# Mutating a minibinder against a Catellatospora anti-sigma factor antagonist

The target is an anti-sigma factor antagonist from Catellatospora.

Target sequence: MGLTHTMTVRGDACVVRILGDVDMSTSEDVHRWLRTAVDSAQCRDVEVDLAQTAFLDSMGIRGLVRAREYATGRGVAMRCVNVQPWVRRVFEIAGVAGYLDVQ

Starting minibinder sequence: PEEGYSLDALRFGEGNLLIVVVAERPAPSSAAIAYRLALEYAAEEGLRVEEIKPMPPLPRPDGFIEYPHQVRLAP

Here is the predicted structure of the unmutated complex.
């Protein structure tokens, strides 16, 4: 239960900051928080800010992919930003960096 | 052969499938395991496996190792 998040609304963009690691114990929470941002009437663009996420595993990838698919179905753009080097490598090795629009 | 592993499969985008073999110790047969799962997955979806690419292992802090395999599916 140490994982948390913040959301900042900036015009049509919503920045969801994930504070902690994204793994099996936390990925469903992350998915739910991102869906909430996507459902917001003010968010046409969701940025998943991973600056404070040092670790992510295959279950974390699952949560992010599910959120991206939900966003696509709602016409909402989603991208991952401020990705730390290890997490970026994980996304690249998994082949999801393009799908998640990793910056 | 020891069966001390778990499997996960994640479909995403147009024709991409990520298969991950998770084991506490080195899994020399992870490619064979992933290949079997990819074929079973594809058959159930009415698709064919076009490519399976083993990727570098990803260690976890809990001592387990993830063995990712990028799979391309086609009609």
């Amino acid at each position: 239960m140490g994982l948390t998040h913040t959301m900042t609304v900036r015009g049509d963009a919503c920045v969801v900051r994930i504070l902690g690691d994204v793994d099996m114990s936390t990925s469903e929470d992350v998915h739910r928080w991102l869906r909430t941002a996507v459902d917001s009437a003010q968010c046409r663009d969701v940025e998943v800010d991973l600056a404070q996420t040092a670790f992510l595993d295959s279950m974390g990838i699952r949560g992010l992919v599910r959120a991206r698919e939900y966003a696509t179905g709602r016409g909402v753009a989603m991208r991952c930003v401020n990705v730390q080097p290890w997490v970026r490598r994980v996304f690249e090795i998994a082949g999801v960096a393009g799908y998640l629009d990793v910056q | 052969p020891e069966e001390g592993y778990s499997l996960d499969a994640l479909r995403f985008g147009e024709g991409n499938l990520l298969i991950v073999v998770v084991a506490e110790r080195p899994a020399p047969s992870s490619a064979a395991i992933a290949y079997r799962l990819a074929l079973e997955y594809a058959a159930e979806e009415g698709l064919r496996v076009e490519e399976i690419k083993p990727m570098p292992p990803l260690p976890r802090p809990d001592g387990f190792i993830e063995y990712p395999h990028q799979v391309r599916l086609a009609p």

Every structure and binding effect described here is computed rather than measured.

## 1. P68Y

Binding after P68Y is predicted to be stronger. The proline, on strand 5 of the binder, rests against only I93 of the target. Tyrosine keeps that contact, reaches target S58, I61 and A94, and hydrogen bonds to the S58 backbone. Binder P56 loses its hold on I93, but covering more of this largely nonpolar surface seems to outweigh that. Y68 is carried forward.

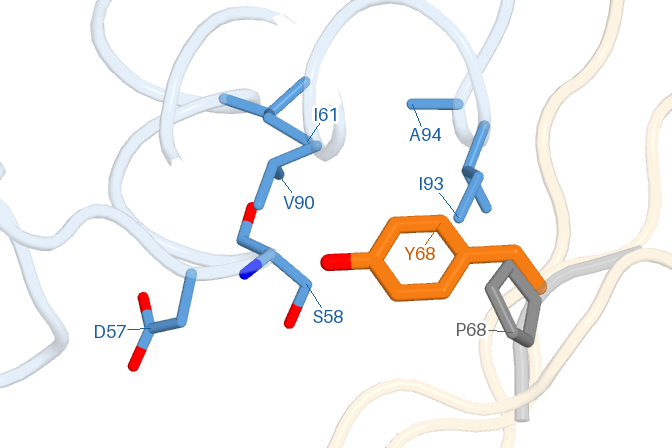
P68Y, with the old side chain in gray, the new one in orange, and target D57, S58, I61, V90, I93 and A94 in blue. Each close-up shows one of several predicted models, with close polar atoms joined by dashes; the text follows the consensus of the predictions, so the two can differ.

## 2. R60F

For R60F, the model expects binding to fall. In the best design so far, this strand 4 arginine lies against target F55 and D57; phenylalanine lies against D57 and W86. Binder P59 loses W86, and binder Q70 loses its hydrogen bonds to target E92 and I93. New contacts, including a backbone hydrogen bond from binder G13 to target E69, apparently do not compensate. Removing a positive charge beside D57 may also cost something. R60 stays.

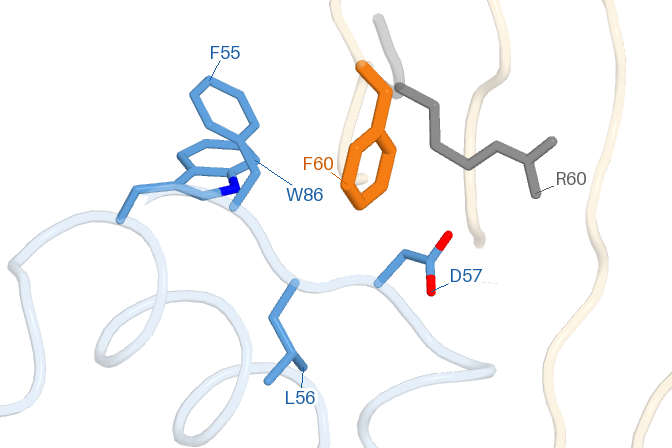
R60F with target F55, L56, D57 and W86.

## 3. I33R

Set against the best design so far, I33R is computed to be about equivalent. Position 33 is on the binder's first helix, where neither isoleucine nor arginine makes steady contact with the target. That probably explains why such a large chemical change matters so little. The mutation is not kept.

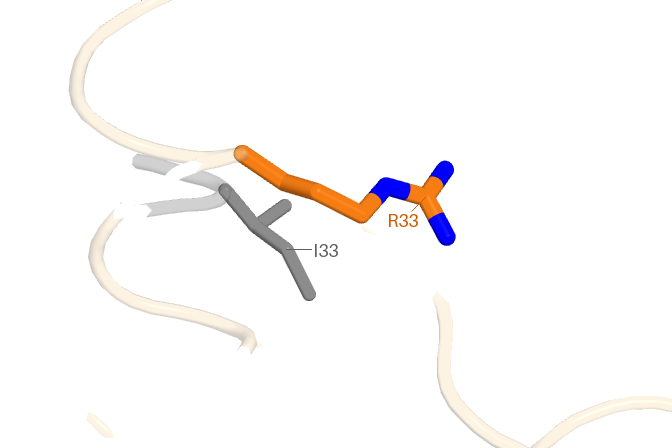
I33R, with no target residue close enough to be drawn.

## 4. Q70M

When it comes to Q70M, predicted binding gets worse. The glutamine on strand 5 hydrogen bonds to the backbone of target E92 and I93 and sits against A94. Methionine has no side-chain donor and only grazes A94 and G95, while binder P59 again loses target W86. I read this as a site that favors a polar partner for its backbone. Q70 is retained.

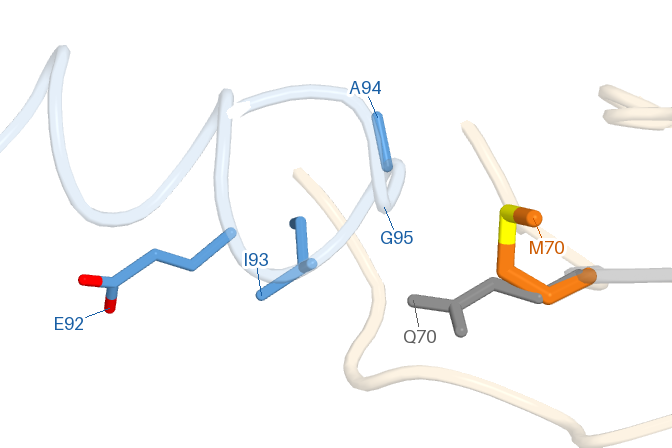
Q70M beside target E92, I93, A94 and G95.

## 5. Q70R

For binding to the target, Q70R is predicted to make little difference. Arginine preserves the hydrogen bonds to the backbone of target E92 and I93 and leans on G95 in place of A94; binder P56 also regains I93. Taken with the methionine result, this suggests that donating hydrogen bonds matters more here than charge. With no clear gain, glutamine stays.

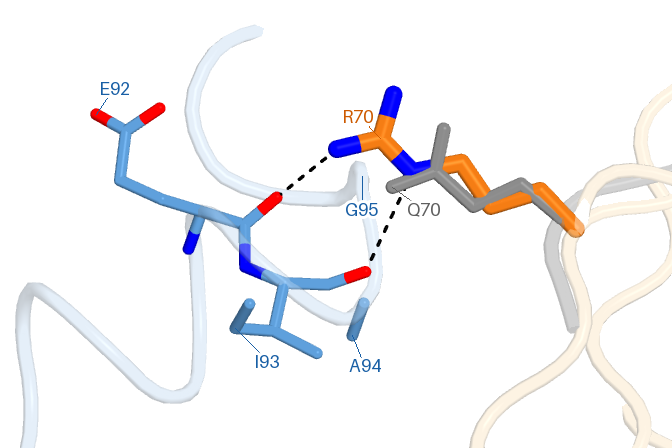
Q70R beside target E92, I93, A94 and G95.

## 6. R11P

Modelled binding after R11P is about the same. Arginine and proline alike only brush target V65 and E69 from strand 1, so there is little interaction to lose. Proline often disturbs a strand, but this position appears to tolerate it. The candidate is set aside.

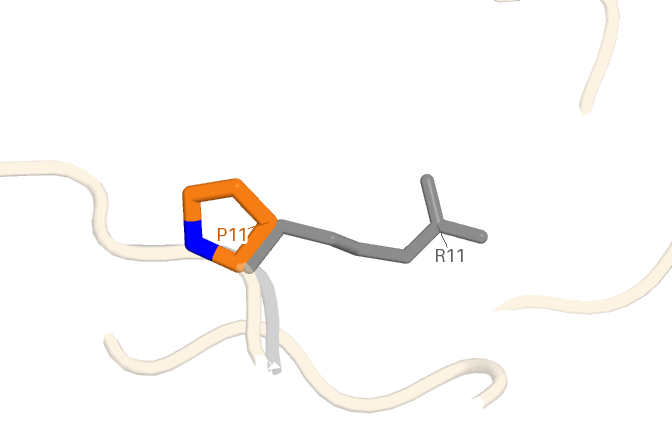
R11P, with no target residue near enough to show.

## 7. L18E

For L18E, the model expects binding to weaken. The leucine on strand 2 sits against target A94. Glutamate still reaches that residue, although binder Q70 no longer does. The likely trouble is that a carboxylate gives up some of its water beside an alanine methyl group and gets no polar partner in return. L18 stays.

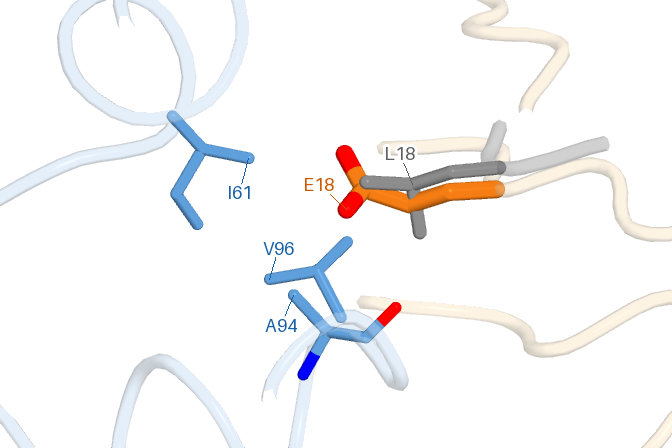
L18E with target I61, A94 and V96.

## 8. V22F

Compared with the best design so far, V22F comes out roughly level in the prediction. The strand 2 valine just skims target S58, and phenylalanine finds no steady contact at all. Binder R60 meanwhile exchanges its contact with target F55 for a salt bridge to D57, with no evident net benefit. Valine is kept.

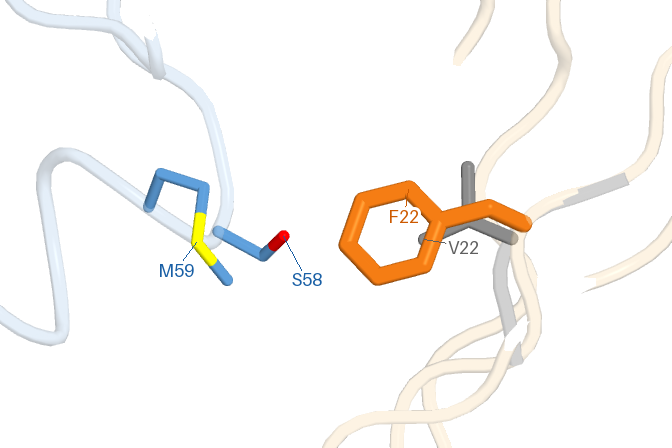
V22F with target S58 and M59.

## 9. P61K

Now, when it comes to P61K, predicted binding gets better. This loop proline touches target F55. Lysine preserves that contact and adds salt bridges to target D21 and D23, a natural fit for a long aliphatic chain ending in a positive charge. Elsewhere, binder P56 picks up target I93 and binder Q70 picks up G95, while binder R60 lets go of F55. The charge pairing is the most plausible source of the gain, and K61 joins Y68 in the best design so far.

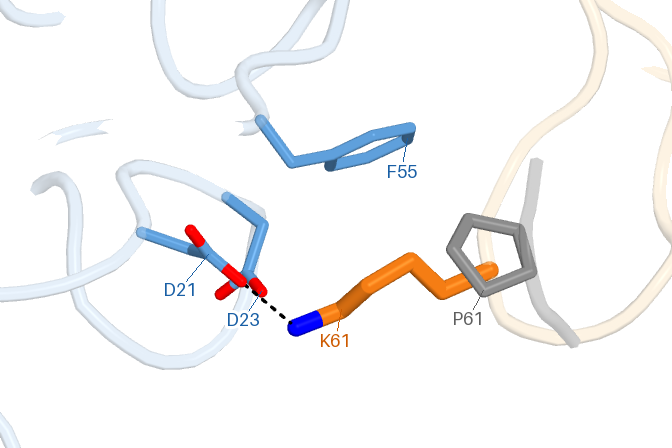
P61K with target D21, D23 and F55.

## 10. L18F

For binding to the target, L18F is predicted to be harmful. The ring contacts target I61 and V96 instead of A94. At the same time, binder L10 loses I61 and binder D8 loses target M59. Being hydrophobic is apparently not enough at position 18: the larger side chain seems to compete with strand 1 for the same surface. Leucine remains.

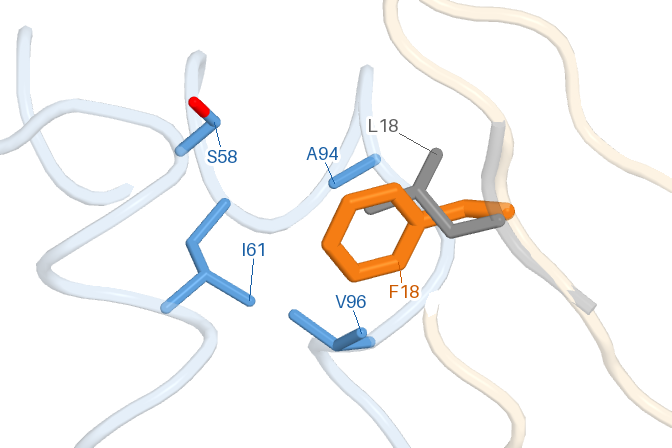
L18F among target S58, I61, A94 and V96.

## 11. F12S

Binding after F12S is expected to be weaker. From strand 1, the phenylalanine covers target G95, V96 and Y99, whereas serine reaches only Y99. Along the same strand, D8 loses target M59 and A9 loses its backbone hydrogen bond to target R62. The ring probably both buries nonpolar surface and helps seat the strand, and it stays.

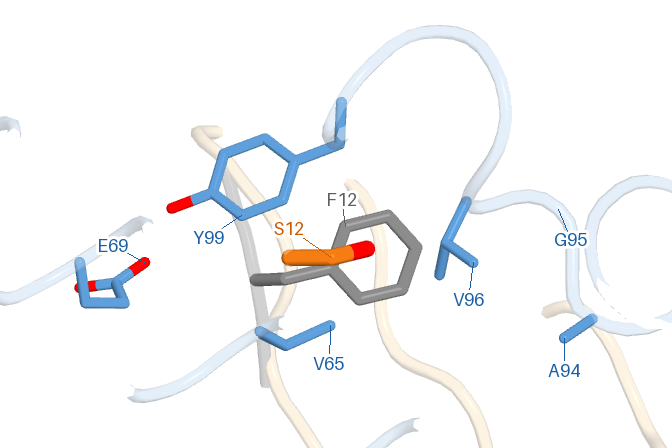
F12S with target V65, E69, A94, G95, V96 and Y99.

## 12. F12M

For F12M, the model expects binding to drop. Methionine holds target V96 and Y99 and swaps G95 for V65, and binder G13 gains backbone hydrogen bonds to target E69 and Y99. However, binder A9 loses its hydrogen bond to target R62, L10 loses target I61, and D8 shifts its packing from target M59 to R62. A flexible hydrophobic chain seems unable to position strand 1 as the flat ring does. F12 is kept.

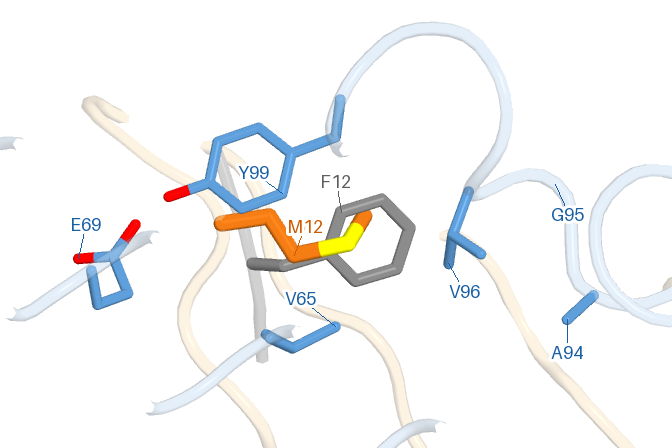
F12M with target V65, E69, A94, G95, V96 and Y99.

## 13. E2V

Against the best design so far, E2V is computed to bind better. Position 2 lies in a loop at the binder's N-terminus, and neither glutamate nor valine touches the target steadily, so the contacts do not explain the gain. V2 is carried forward with K61 and Y68.

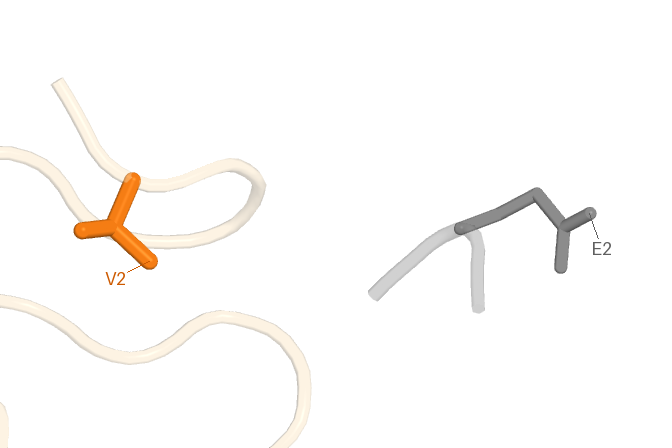
E2V, with the old binder laid onto the new pose and no target residue close enough to be drawn.

## 14. Y68F

With Y68F, predicted binding stays about where it was. Phenylalanine lies against the same target residues, S58, I61, I93 and A94, but lacks the hydroxyl that bonds to the S58 backbone. This usefully separates the tyrosine's two roles: its advantage over proline probably comes mainly from the ring. The design keeps Y68.

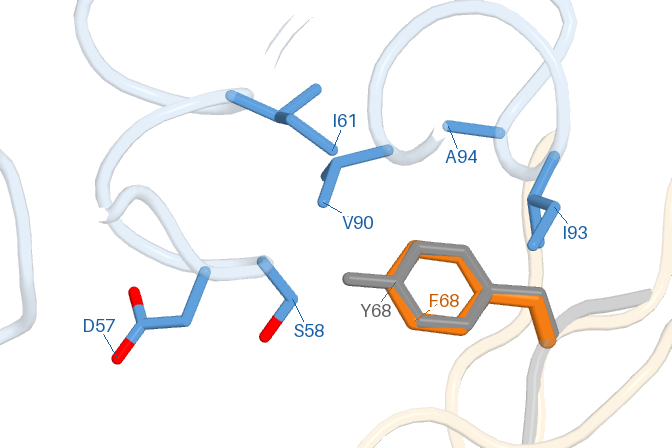
Y68F with target D57, S58, I61, V90, I93 and A94.

## 15. A9W

For binding to the target, A9W is modelled as detrimental. This strand 1 residue hydrogen bonds to target R62 through its backbone, and tryptophan does the same without adding any contact. The indole's bulk may be awkward here, but the contacts leave the loss unexplained. Alanine stays.

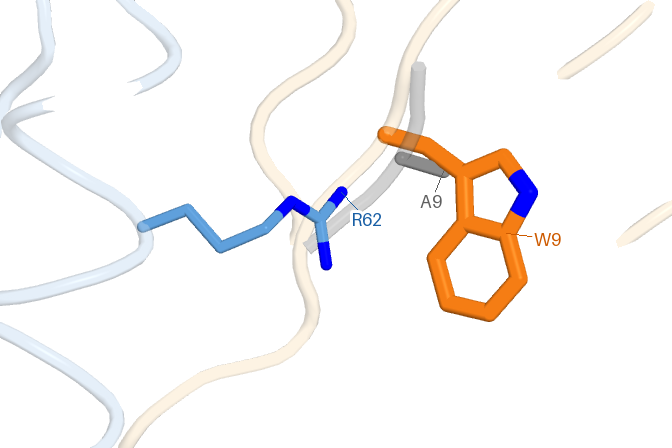
A9W beside target R62.

## 16. L18P

Binding after L18P is predicted to be far weaker. Leucine's contact with target A94 dwindles to a glancing touch on A94 and V96, and the binder shifts on the target. Binder A9 loses its hydrogen bond to target R62, and binder L10 comes away from R62 and V65, while binder Y5 finds target S58 and M59. Proline lacks an amide hydrogen and restricts the backbone, so it may distort strand 2 and unseat strand 1 with it. The candidate is dropped.

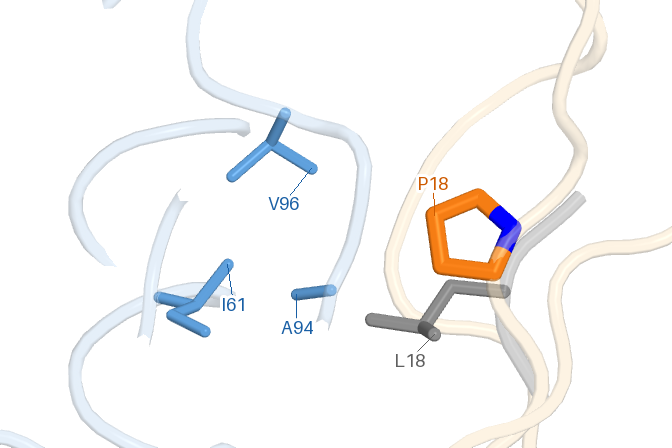
L18P with target I61, A94 and V96.

## 17. P59L

For P59L, the model expects binding to decline. The strand 4 proline rests on target W86, which leucine scarcely reaches despite its greater size. Proline rings often stack well on tryptophan, and the rigid backbone may help hold that geometry. The same contact disappears with R60F and Q70M, both also predicted to weaken binding. P59 is retained.

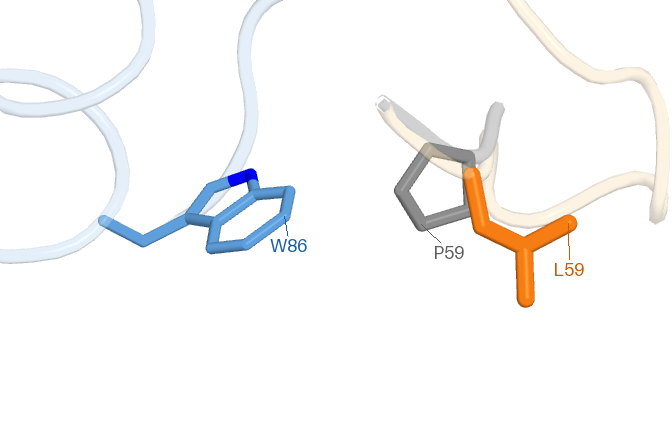
P59L beside target W86.

## The final design

The best design overall carries E2V, P61K and P68Y. It is predicted to bind far better than the starting design, and its interface is modelled with confidence.

Final sequence: PVEGYSLDALRFGEGNLLIVVVAERPAPSSAAIAYRLALEYAAEEGLRVEEIKPMPPLPRKDGFIEYYHQVRLAP

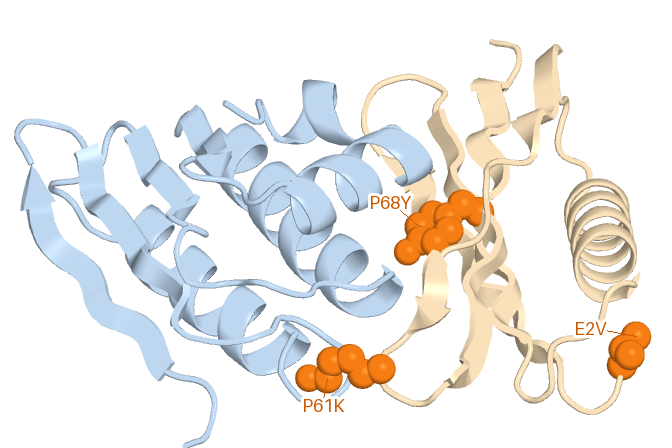
The final complex, with the target in pale blue, the binder in pale orange, and the side chains changed by E2V, P61K and P68Y as orange spheres.

## What this target wants from a binder

The predictions favor well-fitted nonpolar side chains over the target's helices. Binder position 68 does well with an aromatic ring, tyrosine or phenylalanine, spanning target S58, I61, I93 and A94. Of the residues tried, position 12 prefers phenylalanine over target G95, V96 and Y99, position 18 prefers leucine against A94, and position 59 prefers proline on W86. Binder L10 and L58 also lie on these helices, though neither is tested by mutation.

Among the polar contacts, the predictions favor lysine at binder position 61, facing target D21 and D23, and a hydrogen bond donor at 70, glutamine or arginine, for the backbone of target E92 and I93. Arginine is preferred to phenylalanine at 60, beside target D57. The final model also holds target R62 through a salt bridge from binder D8 and a hydrogen bond to the backbone of binder A9.

The changes to avoid, as computed, are a negative charge, a bulky ring or above all proline at 18, loss of the ring at 12, loss of the donor at 70, leucine at 59 and tryptophan at 9. Several of these also cost contacts elsewhere in the binder, so a new side chain is best judged by what happens across the whole interface.